The target is a bacterial NADH-quinone oxidoreductase.

Target sequence: MLKDRIDKALAPLSLEKVAPGDYSKTGYHLEVDADPVKMPQVAQALLGEGCFLESLTALDFPEHFTVVYHFANFRELCRTAVHARVPKGQEAPTISHIYPGANWYEREVYDLFGLKFAGHPNLKRILLPETADFHPLLKDFGATQSDA

Starting minibinder sequence: NGLSDLEFLMESLRLSREALEYAGDRGSEVAYEKVKELVAERLGISLEEARERFAEIYRRYRGNEELKERFREFLRRR

Computed backbone of the complex, before any changes:
Amino acid sequence: MLKDRIDKALAPLSLEKVAPGDYSKTGYHLEVDADPVKMPQVAQALLGEGCFLESLTALDFPEHFTVVYHFANFRELCRTAVHARVPKGQEAPTISHIYPGANWYEREVYDLFGLKFAGHPNLKRILLPETADFHPLLKDFGATQSDA
Amino acid sequence: NGLSDLEFLMESLRLSREALEYAGDRGSEVAYEKVKELVAERLGISLEEARERFAEIYRRYRGNEELKERFREFLRRR
């Protein structure tokens, strides 16, 4: 079973959480919490089990971002949610060298939230002009925007 | 184009995601060229014009938490 193989592949990494999900409730069969520094190893393990990166986004909290990675597999149903908590002021490691599609998602997150991905080969804005001096999805965006 | 400001923001993100789906694992350069094509086709403007309009809309609606939450919700969907 893919879930069991993923469990086994992740076990050596000593992740904070690897637990079955309630698919009918959350949409995920497997829920993973990982220290951001371990994300390249997590991504590599999932790639080794034939998983593809379904999506990557971020949630903004007062003292940290949570980067949310979704993985799936075309042949076996096991949607896997990976959460990595990145304290504000820190960077997340890129996984774009493992999953090329992450390149675009990481740029999207950088553009909208300001979270940087260490090692990203071209971390530039996509939706906003490169000269923009704000990140619109930060919860405090409206509080710091000049009216000028 | 005749899109409202909110519709423009949502369409811009949708086209970016559509370009990513098109590119697959071929890399961000393929996605970038595709988003330029989609923006020209669907929005009738250059990518640079779309990016400037995106920023202008957000500046105009500074402090609009409903707009931001709708955009965050859309970003979370796949």
């Amino acid at each position: 079973m893919l879930k069991d193989r993923i469990d086994k592949a992740l076990a050596p990494l000593s992740l904070e959480k690897v637990a079955p999900g309630d698919y009918s409730k959350t949409g995920y069969h497997l829920e993973v919490d990982a220290d951001p520094v371990k994300m390249p190893q997590v991504a590599q393990a999932l790639l080794g089990e034939g998983c593809f990166l379904e999506s990557l986004t971020a949630l903004d909290f007062p003292e940290h971002f949570t980067v949310v990675y979704h993985f799936a597999n075309f042949r076996e149903l096991c949607r896997t949610a990976v959460h990595a908590r990145v304290p504000k002021g820190q960077e997340a490691p890129t996984i774009s060298h493992i999953y090329p599609g992450a390149n675009w998602y990481e740029r999207e997150v950088y553009d909208l939230f300001g979270l940087k991905f260490a090692g990203h080969p071209n971390l530039k804005r996509i939706l906003l002009p490169e000269t923009a001096d704000f990140h619109p999805l930060l919860k405090d965006f409206g509080a710091t925007q000049s009216d000028a | 184009n005749g899109l409202s400001d909110l519709e423009f923001l949502m369409e811009s993100l949708r086209l970016s995601r559509e370009a990513l789906e098109y590119a697959g694992d071929r890399g961000s350069e393929v996605a970038y060229e595709k988003v330029k094509e989609l923006v020209a086709e669907r929005l009738g403007i250059s990518l640079e014009e779309a990016r400037e309009r995106f920023a202008e809309i957000y500046r105009r609606y500074r402090g609009n938490e409903e707009l931001k939450e709708r955009f965050r919700e859309f970003l979370r969907r796949r």

All structures and outcomes here are computed, so each verdict comes from a prediction of the interface and none from an experiment.

What does A55→Y do to the starting design, where this alanine in helix 3 rests against the target's P129 and F134?

The substitution is predicted to be neutral, and the starting sequence remains the working design. Tyrosine keeps both contacts and also reaches the target's L128 and A132. This loop seems able to accommodate a ring, but touching more of it brings no evident benefit.

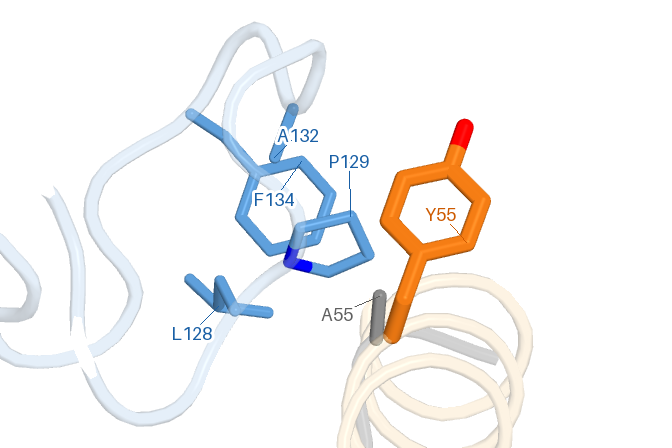
A55→Y beside target L128, P129, A132 and F134, with the old side chain in gray, the new one in orange and target residues in blue. Each close-up shows one of several predicted models, with close polar atoms joined by dashes; the discussion ignores those that don't recur across predictions.

In helix 1, the binder's R17 lies against the target's E108 and forms a salt bridge with it. How does R17→H fare?

It scores about level with the working design and is not kept. Histidine still touches E108 and makes a hydrogen bond to it, which may substitute for the salt bridge. Elsewhere, binder F71 loses target L112 and binder R72 loses target L137, with no apparent net cost.

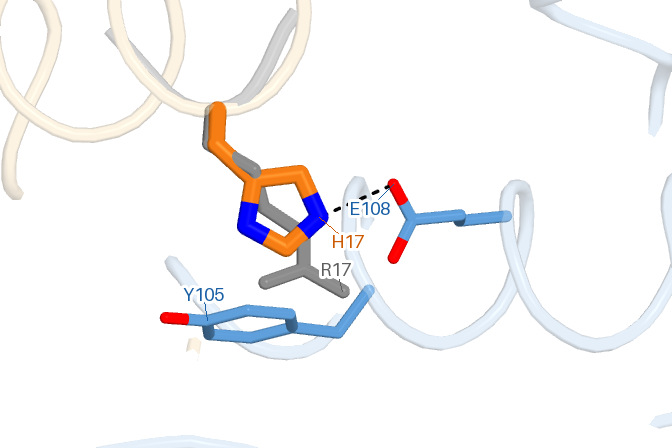
R17→H near the target's Y105 and E108.

What happens with Y32→W, at a helix 2 position where the binder's tyrosine leans on the target's W104?

Predicted binding is weaker, so Y32 stays. The mutant cannot be placed reliably on the target, which leaves no new contacts to interpret. The larger indole may fit poorly beside W104, but that is only a guess.

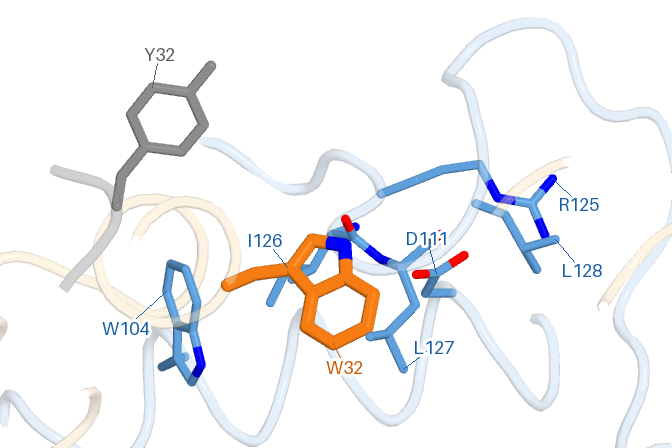
Y32→W laid onto the working design's pose, with target residues including W104, R125, I126 and L127.

How does A55→I compare with the alanine that sits against the target's P129 and F134?

This mutant is disfavored by the calculation and is set aside. Its modelled placement is too uncertain to read contacts from. Since the larger tyrosine is tolerated here, size alone is an unlikely cause. Isoleucine branches close to the backbone, which may suit this helical site less well.

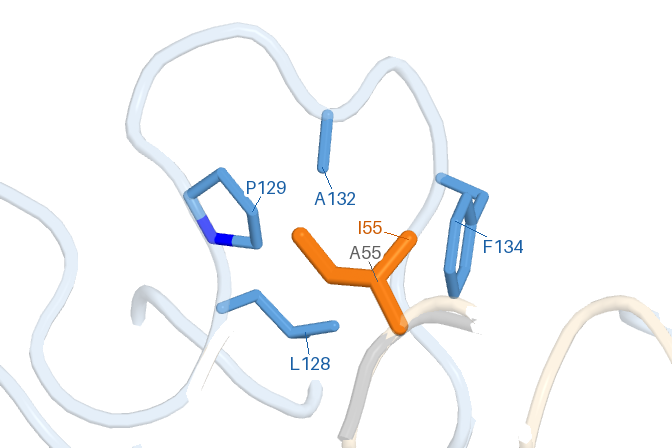
A55→I superimposed on the working design's pose, beside target L128, P129, A132 and F134.

The binder's V35, in helix 2, touches the target's W104. What is the effect of V35→F?

Predicted binding is much stronger, and F35 enters the working design. The ring keeps the contact with W104 and extends to target I126, probably filling hydrophobic space that valine is too short to span.

Other contacts adjust as well. Binder Y58 gains a hydrogen bond to the backbone of target P136, and binder K68 meets target F141. Binder S28 and F71 lose touch with target W104 and L112 respectively, and binder R72 gives up its hydrogen bond to the backbone of target L137.

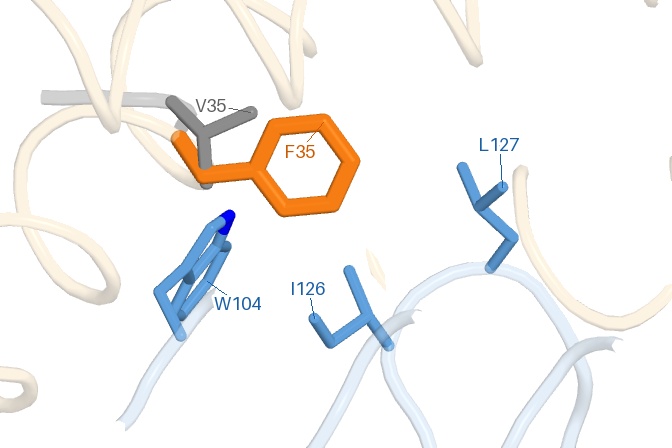
V35→F with the target's W104, I126 and L127.

What about E52→W, which replaces a helix 3 glutamate lying against the target's P129?

The mutant scores below the working design, so E52 is retained. Tryptophan touches the same proline and finds no further partner. Binder R72 regains its hydrogen bond to target L137 and binder L75 meets target F113, so the contacts do not explain the decline.

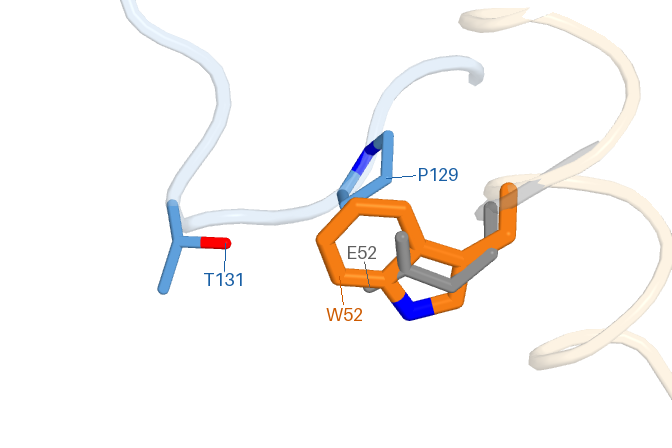
E52→W next to target P129 and T131.

Y58, in the binder's helix 3, contacts the target's F134, P136 and F141 and hydrogen-bonds to the P136 backbone. What follows from Y58→M?

The substitution is computed to be highly favorable and is carried forward with F35. Methionine keeps F134 and P136 but gives up the hydrogen bond and F141, and binder K68 also stops resting against F141. In exchange, binder F54 reaches target L112, binder L75 reaches target F113, and binder R72 hydrogen-bonds to the backbone of target L137. A slimmer, flexible side chain may let helices 3 and 4 settle more comfortably on the target.

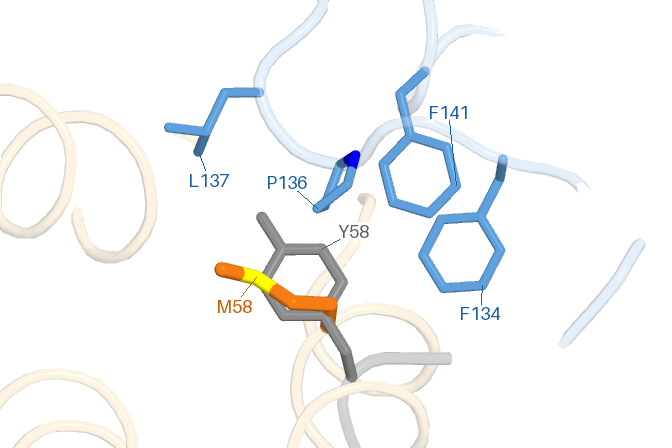
Y58→M among the target's F134, P136, L137 and F141.

How does the binder respond to L75→V, which shortens a helix 4 side chain in contact with the target's L112 and F113?

This is predicted to be beneficial, and V75 joins F35 and M58 in the working design. Valine stays on L112 and trades F113 for target L137. The position remains hydrophobic, so the gain plausibly comes from a better match in shape to the two leucines.

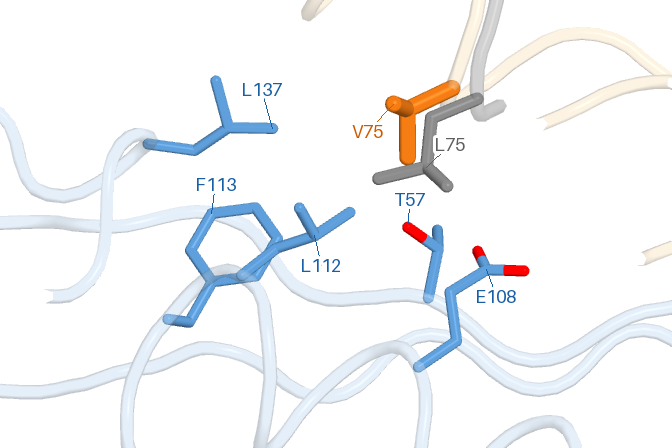
L75→V with target residues including L112, F113 and L137.

The binder's S16, in helix 1, is hydrogen-bonded to the target's W104. What does S16→K do?

It is predicted to be deleterious, and serine stays. Lysine hydrogen-bonds to the W104 backbone, forms a salt bridge with target E108, and lies against target W104, E108, I126 and L127. Binder R17 also gains target Y105, but binder F35 loses I126. The long, charged side chain may be intruding on hydrophobic space that F35 fills better, at a cost the new salt bridge cannot repay.

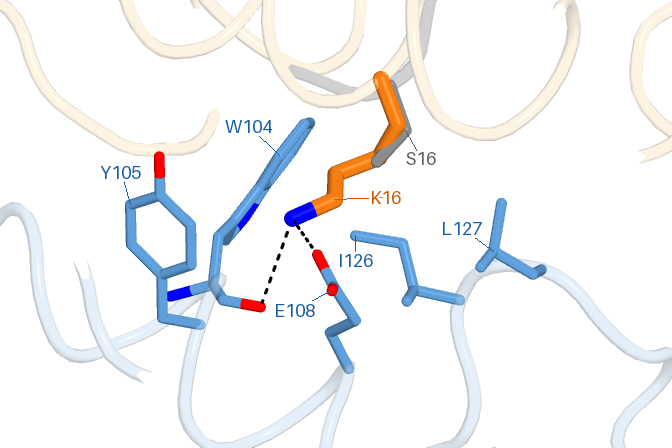
S16→K amid target W104, Y105, E108, I126 and L127.

What if F35→M replaces the helix 2 ring that spans the target's W104 and I126?

Predicted binding is essentially unchanged, and the working design keeps F35. Methionine reaches both of the same residues. This suggests that the position needs a hydrophobic side chain of sufficient reach, which does not have to be aromatic.

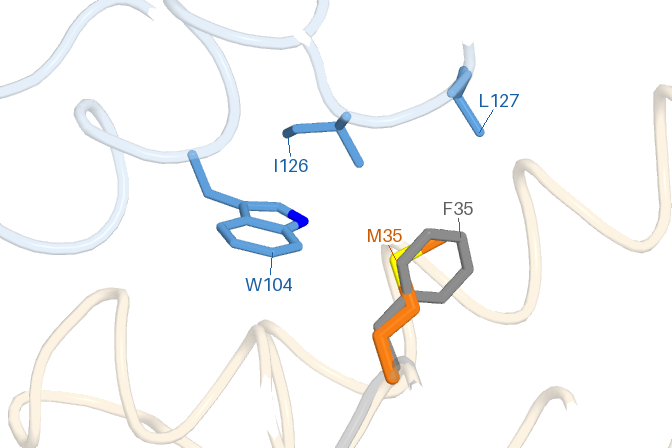
F35→M facing the target's W104, I126 and L127.

In the working design, K68 of helix 4 hydrogen-bonds to the backbone of the target's F141. How does K68→I compare?

The two score about the same, so lysine remains. Isoleucine cannot make that bond and rests against F141 instead, while binder R72 loses a hydrogen bond to the backbone of target L138. Either the nonpolar contact compensates or these bonds contribute little.

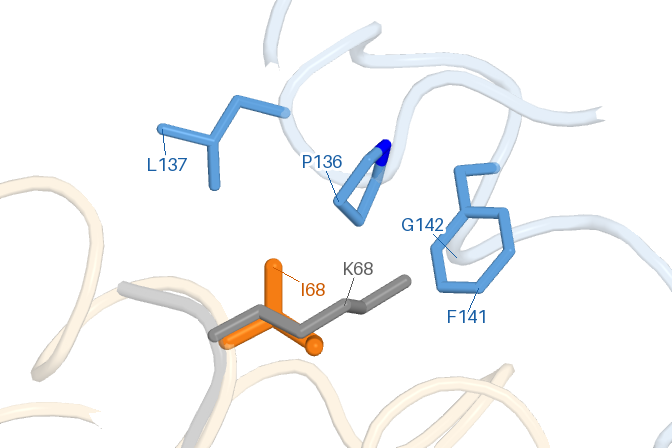
K68→I near target P136, L137, F141 and G142.

What comes of L20→R, which puts a charge where a helix 1 leucine touches the target's W104 and Y105?

The calculation has no clear preference, and L20 is retained. Arginine preserves both aromatic contacts and adds target G101, including a hydrogen bond to its backbone. The aliphatic part of its side chain probably stands in for leucine.

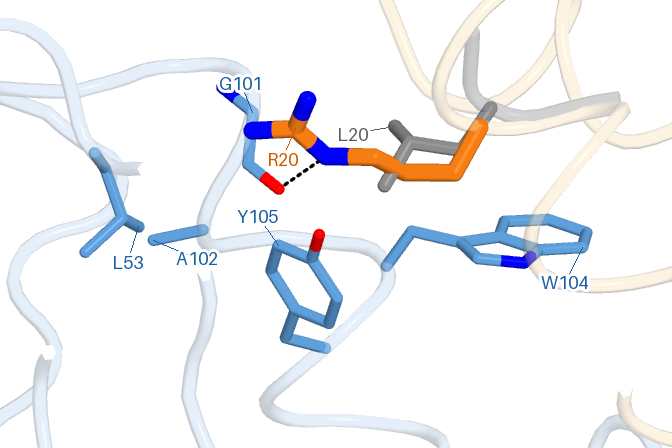
L20→R with target residues including G101, W104 and Y105.

And what of L20→K, at the same leucine beside the target's W104 and Y105?

This too is predicted to be neutral and is not adopted. Lysine touches target G101, W104 and Y105 without the hydrogen bond that arginine makes. The similar outcomes suggest that this bond adds little.

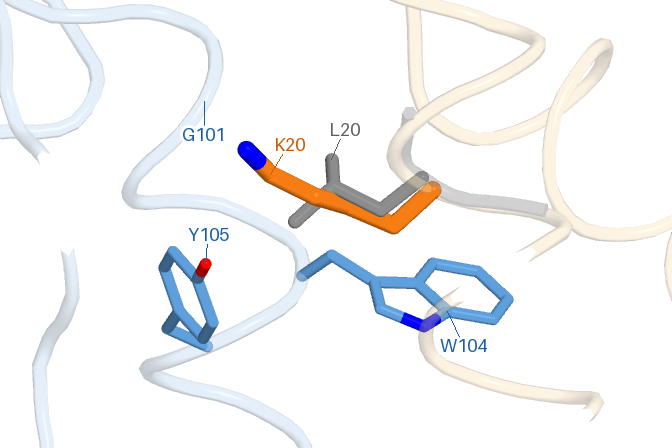
L20→K alongside the target's G101, W104 and Y105.

The binder's F71, in helix 4, sits against the target's L112 and L137. What does adding a hydroxyl through F71→Y do?

The mutant scores on a par with the working design, which keeps phenylalanine. Tyrosine holds on to L137 but loses L112. That loss may be tolerable because binder F54 and V75 also cover L112.

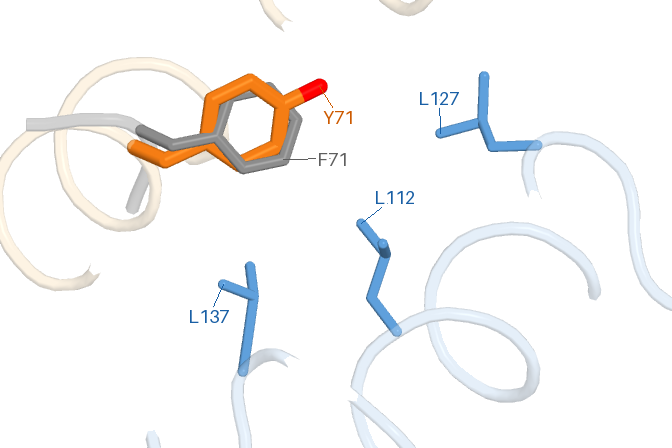
F71→Y with target L112, L127 and L137.

How does F35→E fare, with an acidic side chain replacing the ring that contacts the target's W104 and I126?

Predicted binding is far weaker, and F35 stays. Glutamate only grazes those two residues, and the binder shifts on the target. Binder R51 loses its salt bridge to target E130 and its hydrogen bond to the backbone of target L128. Binder R72 loses its bond to target L138, although binder L13 picks up target L127. A carboxylate is costly to remove from water, which probably explains why it fares so poorly on a hydrophobic patch that suits phenylalanine and methionine.

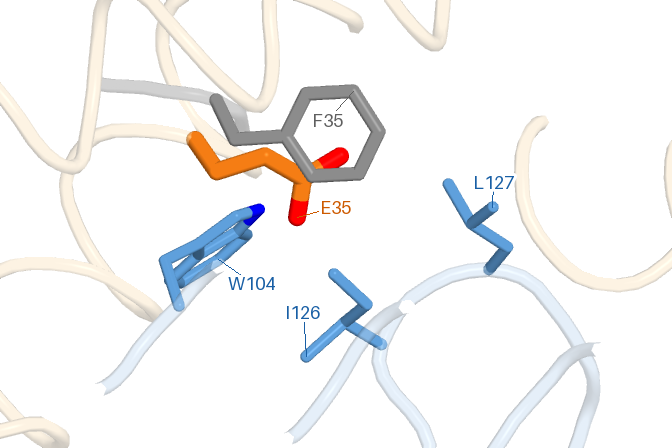
F35→E by the target's W104, I126 and L127.

What happens when L20→W brings a large ring to the helix 1 site that touches the target's W104 and Y105?

The computed effect is neutral, so leucine remains. Tryptophan contacts target G101, N103, W104 and Y105 and hydrogen-bonds to the G101 backbone. Binder L13 and A55 gain target L127 and F134 respectively, but binder Y32 and F35 both lose W104. The gains and losses may simply cancel.

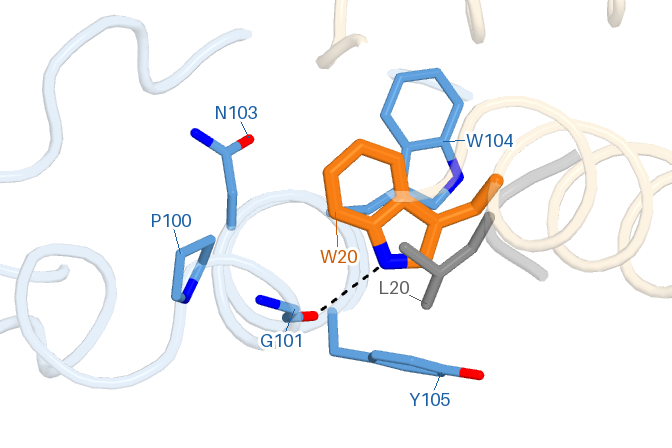
L20→W beside target P100, G101, N103, W104 and Y105.

E65, in the binder's helix 4, only brushes the target's K139. What is the result of E65→A?

Predicted binding stays about where it is, and the substitution is not carried forward. Alanine has no consistent contact with the target. The glutamate apparently contributes little, despite having an opposite charge nearby.

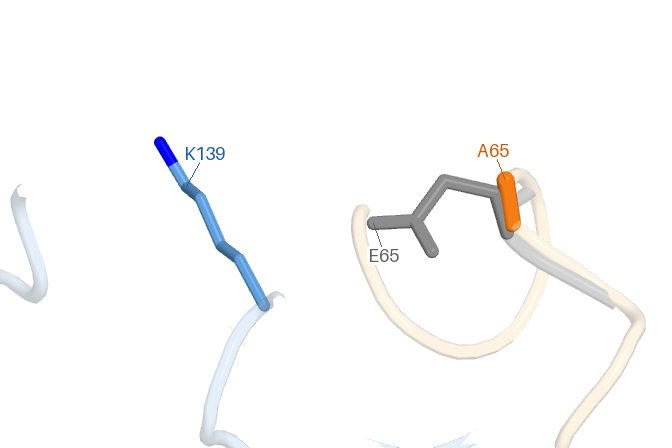
E65→A near the target's K139.

The binder's R51, in helix 3, runs along target I126, L127, L128 and P129, hydrogen-bonds to the backbones of I126 and L128, and forms a salt bridge with target E130. What does R51→M do?

It is predicted to be neutral, leaving R51 in place. Methionine makes none of the polar bonds but still lies along L127, L128 and P129. Nonpolar contact may be what counts here, perhaps because the arginine's bonds largely replace ones it would otherwise make with water.

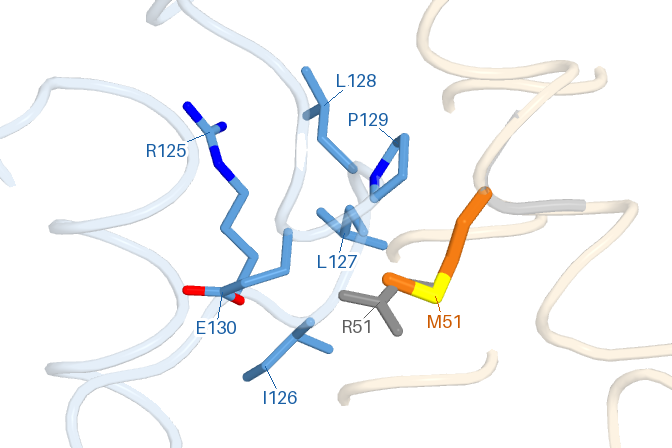
R51→M along the target stretch from R125 to E130.

How does K68→R compare with the helix 4 lysine that hydrogen-bonds to the backbone of the target's F141?

Neither is clearly favored by the calculation, so K68 stays. Arginine leans on F141 without the hydrogen bond. Taken with the isoleucine mutant, this suggests that neither that bond nor a positive charge is essential here.

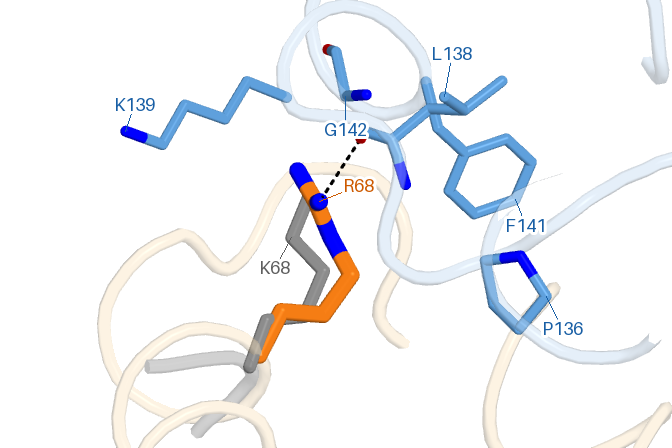
K68→R with target residues including K139, F141 and G142.

Which design comes out best overall?

It is the working design carrying V35→F/Y58→M/L75→V, which scores far above the start and has a confidently predicted interface.

Its sequence is: NGLSDLEFLMESLRLSREALEYAGDRGSEVAYEKFKELVAERLGISLEEARERFAEIMRRYRGNEELKERFREFVRRR

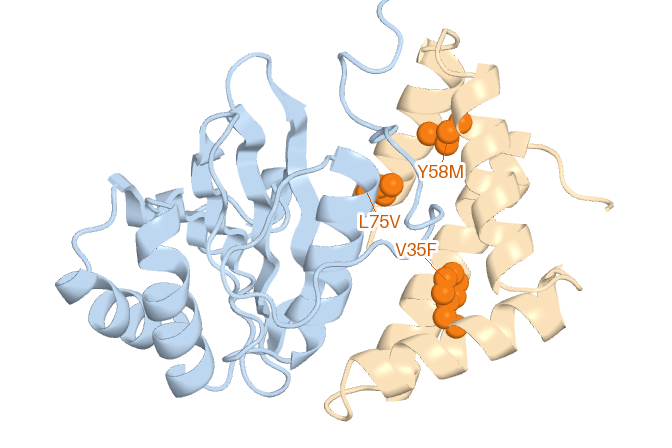
The whole final complex, with the target in pale blue, the binder in pale orange and the side chains that differ from the start as orange spheres.

What does this target want from a binder?

The predictions favor well-fitted hydrophobic side chains at three binder positions. Position 35 does best with phenylalanine or methionine spanning target W104 and I126. Position 58 prefers methionine to tyrosine against target F134 and P136, and position 75 prefers valine to leucine beside target L112 and L137.

Around these, binder S16, L20, A31 and Y32 surround target W104, and binder R17 pairs with target E108. Binder R51, E52, F54 and A55 follow the target loop from I126 to E130, while binder F71 and R72 hold target L137. The calculation accepts each alternative tried at binder positions 17, 20, 51, 65, 68 and 71, without gaining from any.

In the binder, the predictions argue most strongly against glutamate at 35, and also against lysine at 16, tryptophan at 32 or 52, and isoleucine at 55. Across these mutants, nonpolar fit appears to matter more to predicted binding than added hydrogen bonds, salt bridges or sheer bulk.